# Substitutions in a nanobody directed at a Fusobacterium RidA protein

Target, a RidA family protein from Fusobacterium: MKKIVYNVPENTRMTFPFSHAAEADGVIYLSGQPSMNLATGEFIDGNFEEQFEQCFKNLEAVLKAAELDNSNVIKCTVFLTDMRDFPLMNELYKKKFKNPYPARSCFSVTGLPMGAKVEIEMIAKR

Starting nanobody (VHH): QVQLQESGGGLVQPGGSLRLSCAASGTISLLSLLGWYRQAPGKERELVASILGDDMTAYAESVEGRFTISRDNVKNTLYLQMNSLKPEDTAMYYCRDQLAKSWGQGTQVTVSS

Co-folded model of the target and the binder:
């Protein structure tokens, strides 16, 4: 089994002990994304909507690096720090996909890196 | 509230090196994004380098390969090793603890012949 990895940007100036995605046998596992600017490493410390939109912007860029898009996504996991954000998350989320939707898990956690309000990971298939 | 104090700035010739330090008054969270920012006269403050945890780092393109960010968790100190300095690096340098929302007071770096 051969592991293929993806980082955004491909020649990223960031150093971290993981890849933005790893692929084996046509299944692509995307790292969870908080609201970080992938080009600069800056954390986007905005309201829930701003952070959510940055998470998806990052994930979409990683999908594009693998020559995929949102239609290839088969699973999303949404990590929240406050379940009171669930209704707004759901409103924003439904705009990112078309039927059929990927499978989804959503739950709250005690905390996320950098005090993020949301982090999202995906699994995609070619 | 974590208080931050920068040191290590000064006047240096082009091609020289400086090491900036940022001492914290208490423990710095490993969950916080720590950063060095700089602001030249008439310009906006810009992120120069950042570190999350012990080894997740990022650098502005203008300093990549020349600057190195690091931290010492025992001393609660953030560092910026600045090599191959250029006149364009002249600025007031600030450290930031993102999660604590803390800034230092700044240390001046001046690169001129």
């Amino acid at each position: 089994m051969k592991k293929i990895v993806y980082n955004v940007p491909e020649n990223t100036r960031m150093t971290f002990p993981f890849s933005h995605a790893a692929e084996a046998d046509g299944v692509i596992y995307l790292s969870g994304q908080p609201s970080m600017n992938l080009a600069t490493g800056e954390f986007i410390d905005g309201n829930f909507e701003e952070q959510f939109e940055q998470c998806f912007k990052n994930l979409e860029a990683v999908l594009k690096a693998a020559e995929l898009d949102n239609s290839n996504v088969i699973k999303c996991t949404v990590f929240l720090t406050d379940m009171r954000d669930f209704p707004l998350m759901n409103e924003l989320y439904k705009k990112k996909f078309k039927n059929p939707y990927p499978a989804r898990s959503c739950f709250s956690v005690t905390g996320l890196p950098m005090g993020a309000k949301v982090e999202i990971e995906m699994i995609a298939k070619r | 509230q974590v208080q931050l104090q920068e040191s290590g700035g000064g006047l240096v010739q082009p091609g020289g090196s400086l090491r900036l330090s940022c001492a914290a008054s208490g423990t710095i969270s490993l969950l916080s994004l720590l950063g060095w920012y700089r602001q030249a006269p008439g310009k906006e403050r810009e992120l120069v380098a950042s570190i999350l945890g012990d080894d997740m780092t990022a650098y502005a393109e203008s300093v990549e390969g020349r600057f190195t960010i690091s931290r010492d968790n025992v001393k609660n100190t953030l560092y910026l090793q600045m090599n191959s300095l250029k006149p364009e690096d002249t600025a007031m340098y600030y450290c930031r603890d993102q999660l604590a929302k803390s800034w230092g007071q700044g240390t001046q770096v001046t690169v001129s012949s």

The site lay on target loops around R13–F18, M36–D45 and L112–G115. Initially, the nanobody's CDR1 and CDR3 met target M114, CDR2 ran along target M14–F18 and also reached M114, and the framework contacted target R13 and E42. Numbering is sequential along each chain, not by an antibody scheme.

All structures and changes in binding described here were computed, and none was measured. Every substitution is in the nanobody, and each design was compared with the template, the best design up to that point.

## L33Y

L33Y was predicted to weaken binding greatly. In CDR1, the leucine had rested against target E42 and M114, whereas with tyrosine the complex could not be modelled reliably. The larger, rigid ring may not have fitted between them.

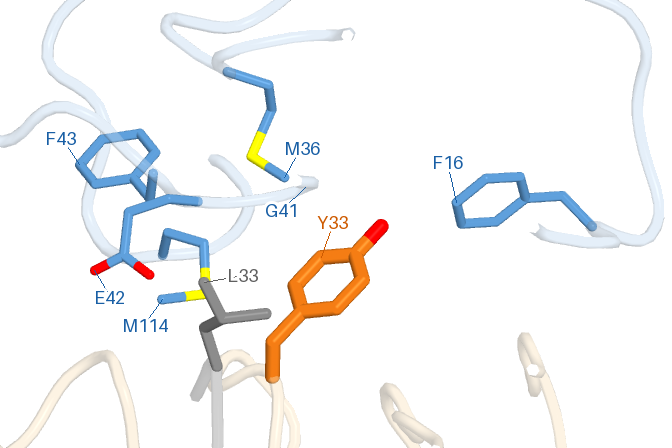
L33Y near target E42 and M114, with the old side chain in gray, the new one in orange and target residues in blue. In every panel, a dashed line is a polar contact in that particular model; the text counts only contacts that most of the models share.

## A58Y

A58Y was predicted to strengthen binding. At this CDR2 position alanine had reached only target M14, but tyrosine also lay against R13, T40 and G41. Its broad ring probably filled open space between the two target loops. This design became the template.

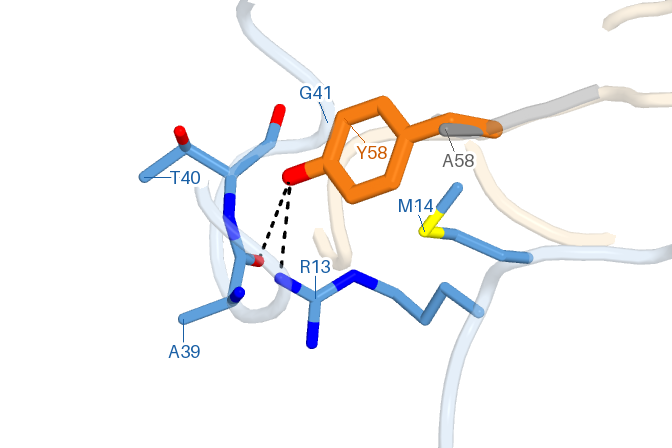
A58Y with target R13, M14, T40 and G41.

## L33Q, Y58R and K101L

This design was predicted to bind far worse, and its placement was uncertain. It put polar glutamine where leucine had met target M36 and M114, and a positive charge near target R13. Either could have been costly, while K101 in CDR3 had only grazed target D45.

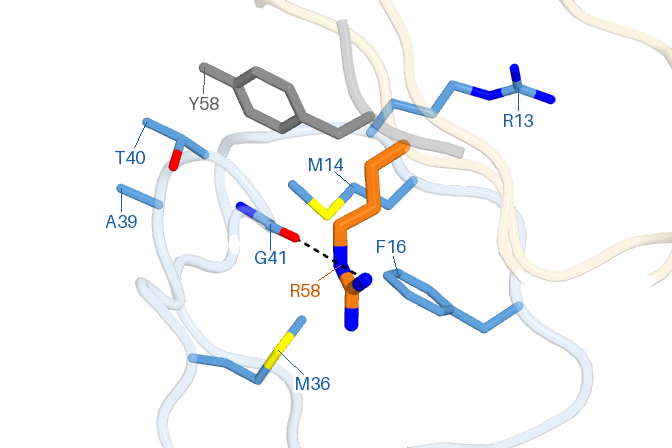
Y58R with target R13, M14, T40 and G41.

## L31G, L52I and Y58A

Together, these substitutions were predicted to be harmful. G31 kept the backbone hydrogen bond to target M114, and I52 still leaned on that methionine. Alanine at 58, however, touched only target M14, so the missing ring was the likeliest cause.

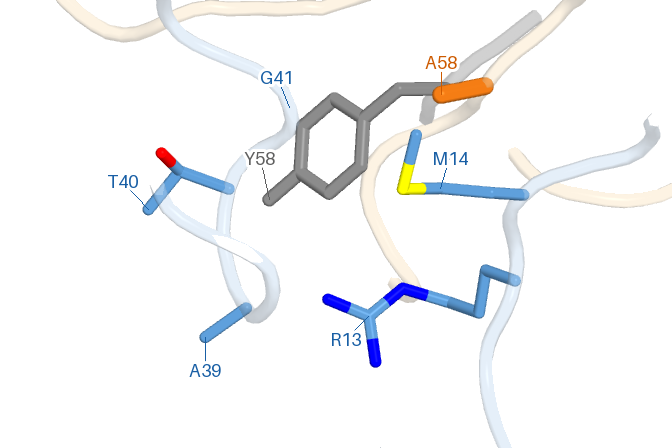
Y58A with target R13, M14, T40 and G41.

## Q98S

Q98S alone was predicted to be very harmful. The CDR3 glutamine had lain against target F43 and M114 and hydrogen-bonded to the M114 backbone. Serine, which gave no dependable model of the complex, was probably too short to do the same.

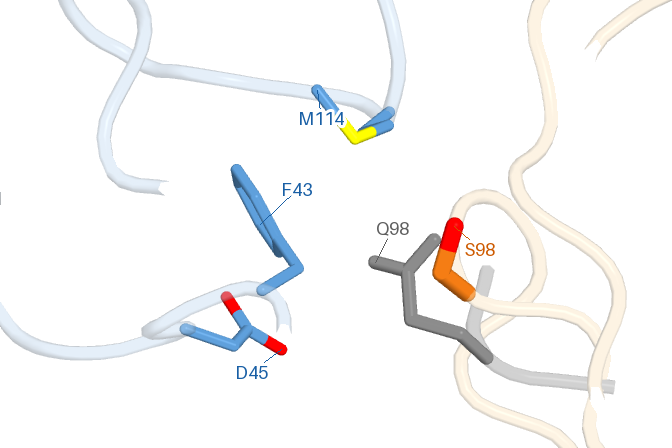
Q98S with target F43, D45 and M114.

## L31G, G53F and L99T

Binding was predicted to weaken with this combination. G31 kept its backbone bond, F53 in CDR2 reached target P113, and T99 in CDR3 brushed target M114 and G115 as leucine had. Nanobody Q98 lost its hold on M114 and bonded to the target F43 backbone instead, a shift that may have outweighed the added packing.

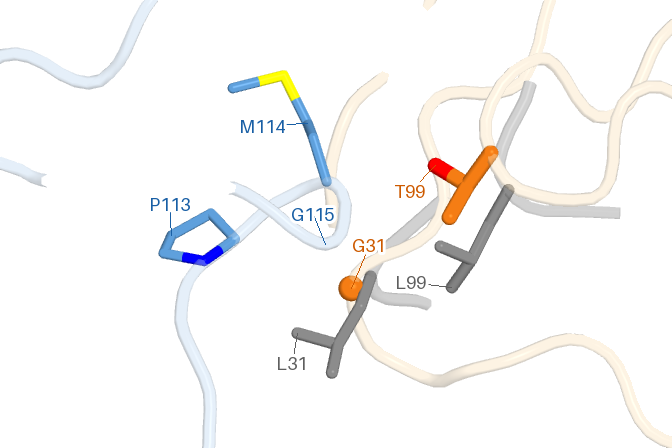
L31G and L99T with target P113, M114 and G115.

## L31F, Y59L and Q98T

These changes were predicted to weaken binding severely, leaving no trustworthy arrangement of the chains. The old residues at 31 and 59 had bonded through their backbones to target M114 and R13, respectively. Threonine shortened position 98 much as serine had, making it a plausible but unproven culprit.

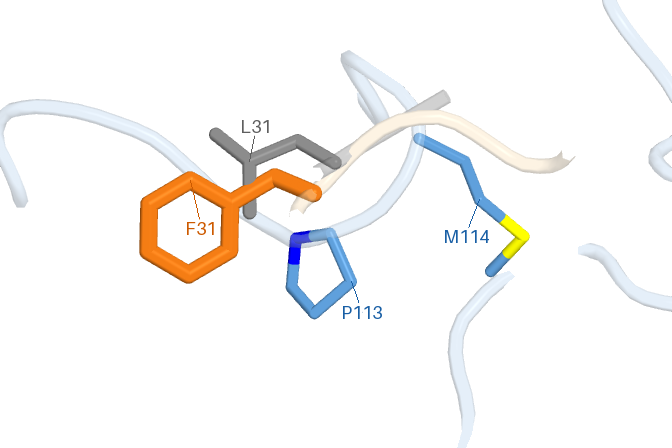
L31F with target P113 and M114.

## L31E, S50G and L99K

The resulting nanobody was predicted to bind worse. E31 preserved the backbone bond to target M114, G50 in CDR2 lost a faint contact with target G41, and K99 lay more closely against target M114 and G115. The contacts did not clearly explain the decline, although new charges beside a nonpolar loop may have contributed.

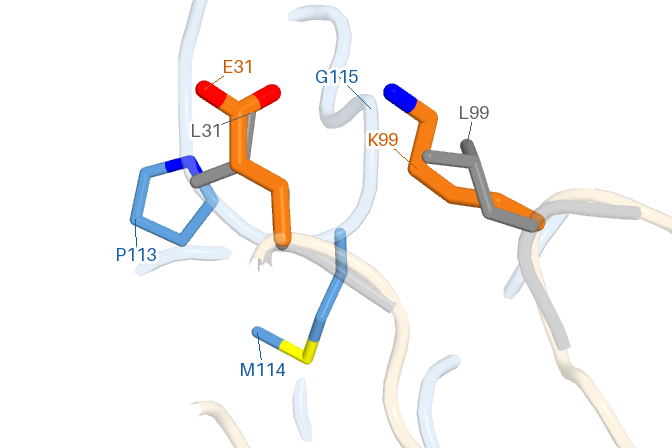
L31E and L99K with target P113, M114 and G115.

## D55E

D55E was predicted to be harmless, leaving binding about the same. Both acidic residues only skimmed target T15 and P17 from CDR2, so the extra length apparently offered nothing. The template was retained.

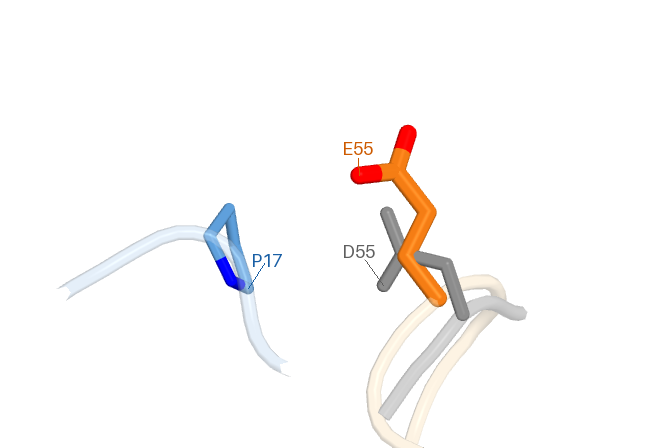
D55E beside target P17.

## L33F, T57S and Y58Q

This set was predicted to be highly harmful, and no convincing complex emerged. Serine could in principle have kept the backbone bond from 57 to target T15. The likelier costs were another aromatic ring at 33, beside target M36 and M114, and the loss of the ring at 58.

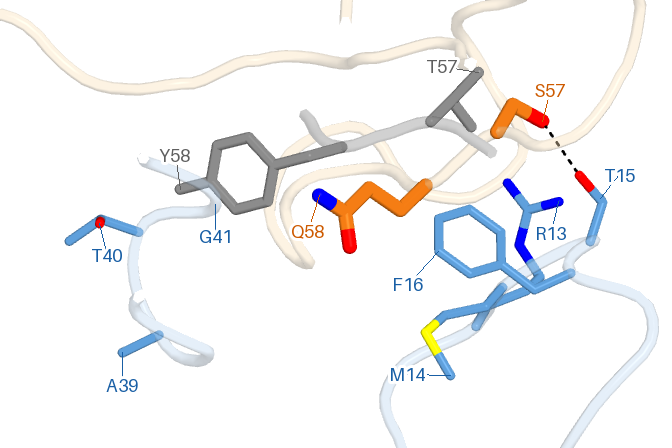
Y58Q and T57S with target R13, M14, T15, T40 and G41.

## L31M, T57N and Y58Q

The design was predicted to bind worse than the template. M31 and N57 kept their backbone bonds to target M114 and T15, and residue 57 added further hydrogen bonding to T15. Q58 met target M14 and G41 but not R13 or T40, suggesting that a flexible amide could not replace the ring.

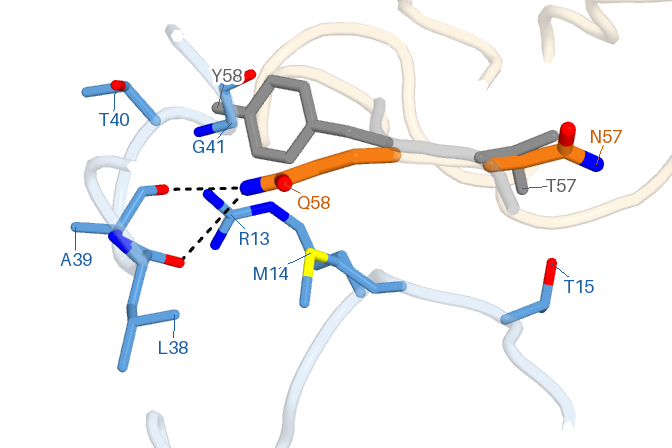
Y58Q and T57N with target R13, M14, T15, T40 and G41.

## L31N, D55T and Y59N

In combination, these were predicted to strengthen binding. Unlike leucine, N31 hydrogen-bonded through its side chain to the backbone of target L112 and M114 and lay against P113, while keeping the existing backbone bond. T55 remained marginal near target T15 and P17, and residue 59 still bonded to target R13. A short amide suits exposed backbone, but its contribution was not isolated. All three substitutions entered the template.

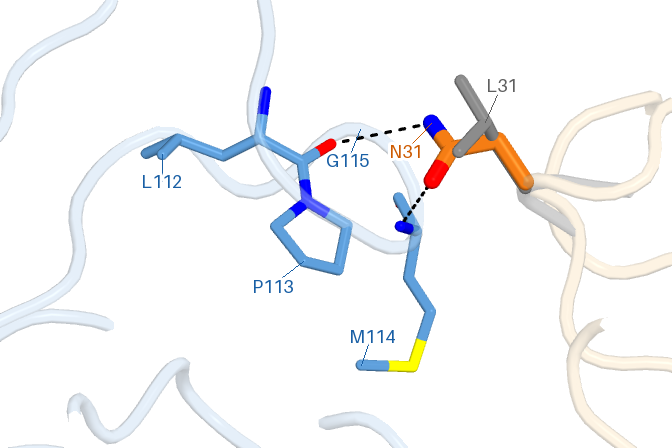
L31N with target L112, P113, M114 and G115.

## N31L, Y58A and N59Y

These reversions were predicted to weaken binding sharply, and the binding mode became uncertain. They removed the amide at 31 and the tyrosine at 58, which in this template also hydrogen-bonded to target R13 and the T40 backbone. Losing both supports probably mattered, though the effect of changing 59, beside target R13, could not be separated.

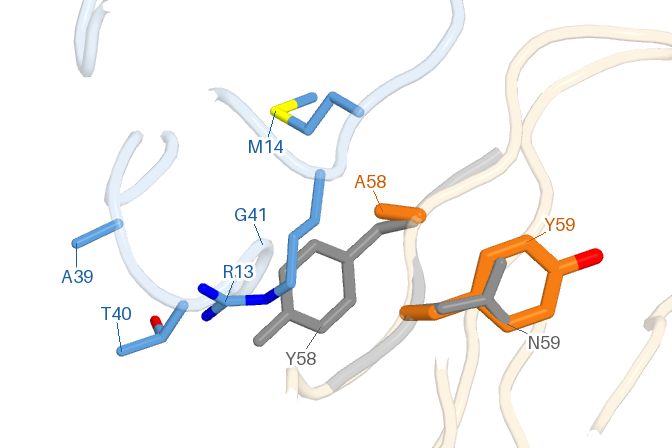
Y58A and N59Y with target R13, M14, T40 and G41, the variant laid onto the earlier design's pose.

## N31T, L52W and T57V

This trio was predicted to be harmful. W52 extended the contact with target M114 to P113, and V57 kept the backbone bond to target T15. T31 retained only its backbone bond to M114, however, and nanobody Y58 lost its hydrogen bond to target R13. The larger ring at 52 seemingly did not compensate.

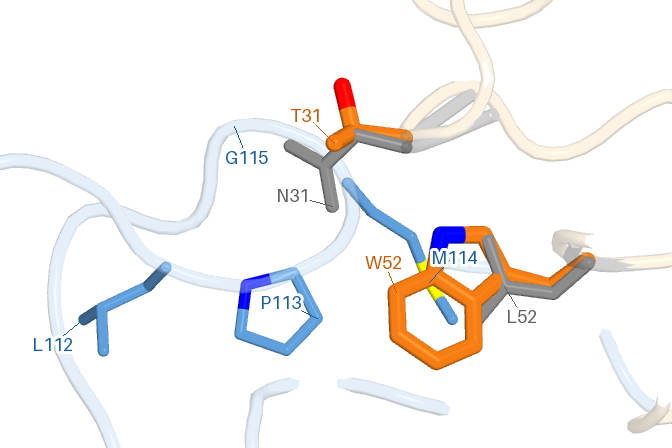
N31T and L52W with target L112, P113 and M114.

## Y58T

On its own, Y58T was predicted to weaken binding. Threonine touched only target M14, giving up the tyrosine's packing and hydrogen bonds around R13, T40 and G41. New bonds from nanobody T57 to target T15 did not offset this, which supported a need for reach and surface at 58.

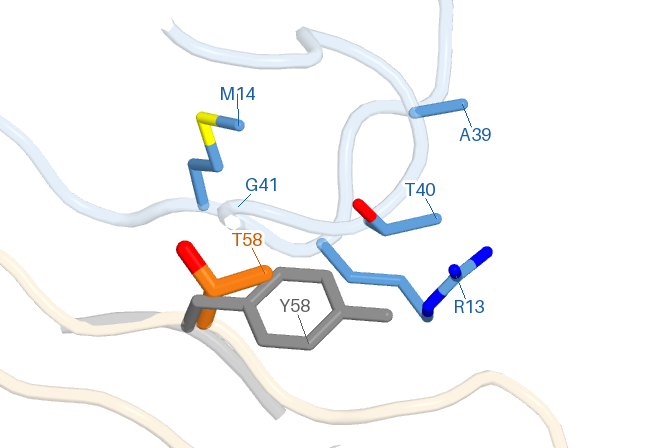
Y58T with target R13, M14, T40 and G41.

## L52H, G53F and T57M

With these substitutions the nanobody was predicted to bind better. Leucine at 52 had simply rested on target M114, whereas histidine also met P113 and hydrogen-bonded to the M114 backbone. F53 made no lasting contact, and M57 kept the backbone bond to target T15. Elsewhere, nanobody E61 formed a salt bridge with target R13 and Q98 bonded to target D45, while M56 shifted from target P17 and F18 toward M14. The compact polar ring at 52 offered a plausible explanation, without being tested alone. All three were carried into the template.

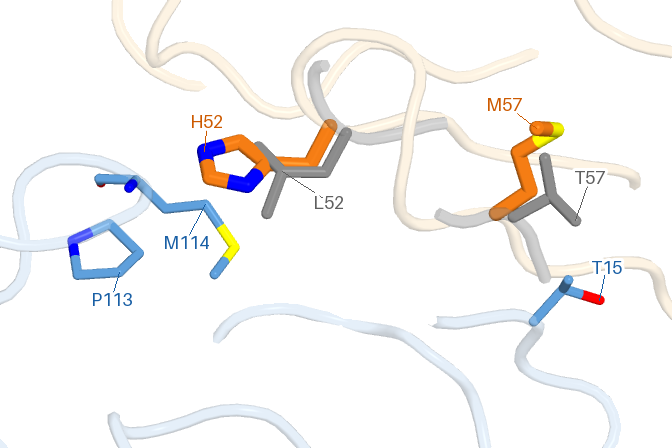
T57M and L52H with target T15, P113 and M114.

## L33I, S50L and L99M

These substitutions were predicted to weaken binding. I33 spread beyond target M114 to M36, E42 and F43, L50 reached target T40 and E42, and M99 stayed against M114. Yet nanobody H52 lost its bond to the M114 backbone, and framework Y37 lost its packing with E42. The added nonpolar bulk may have displaced more useful interactions.

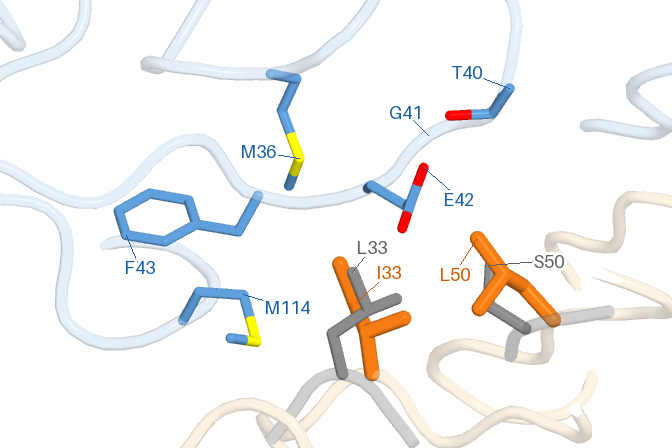
L33I and S50L with target M36, T40, E42, F43 and M114.

## T55D, M57T and N59Y

Restoring these starting residues was predicted to be strongly harmful. D55 lay against target P17, and positions 57 and 59 still bonded to target T15 and R13. Nanobody H52, though, lost both its P113 contact and its M114 hydrogen bond. These CDR2 residues may therefore have helped position the loop, in ways their own contacts did not reveal.

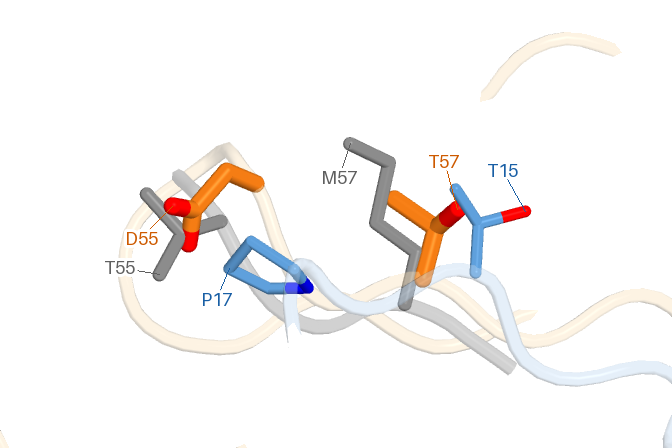
M57T and T55D with target T15 and P17.

## The final design and the preferences of the site

The best design carried L31N, L52H, G53F, D55T, T57M, A58Y and Y59N. It was predicted to bind far better than the starting nanobody, and its interface was modelled with confidence.

Final sequence: QVQLQESGGGLVQPGGSLRLSCAASGTISLNSLLGWYRQAPGKERELVASIHFDTMMYNAESVEGRFTISRDNVKNTLYLQMNSLKPEDTAMYYCRDQLAKSWGQGTQVTVSS

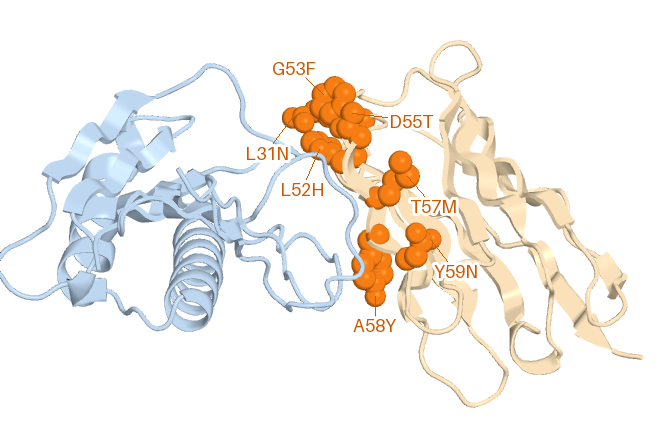
The whole final complex, with the target in pale blue, the nanobody in pale orange and side chains that differ from the start as orange spheres.

The predictions favored a binder that surrounded target M114 with nonpolar contacts while hydrogen-bonding to the nearby backbone. Nanobody L33, M56 and L99 supplied packing, and N31, H52 and Q98 supplied polar groups of suitable reach. Tyrosine at 58 bridged target R13 and M14 to T40 and G41. Beside it, 57 and 59 held target T15 and R13 through backbone bonds, with T55, M57 and N59 favored as a group. Framework Y37 and L47 met target E42, and E61 paired with target R13.

The clearest changes to avoid, according to the predictions, were an aromatic ring at 33, a short side chain at 98 and loss of the tyrosine at 58. Extra nonpolar contact was also disfavored where it came at the expense of hydrogen bonds to the target's L112–M114 backbone.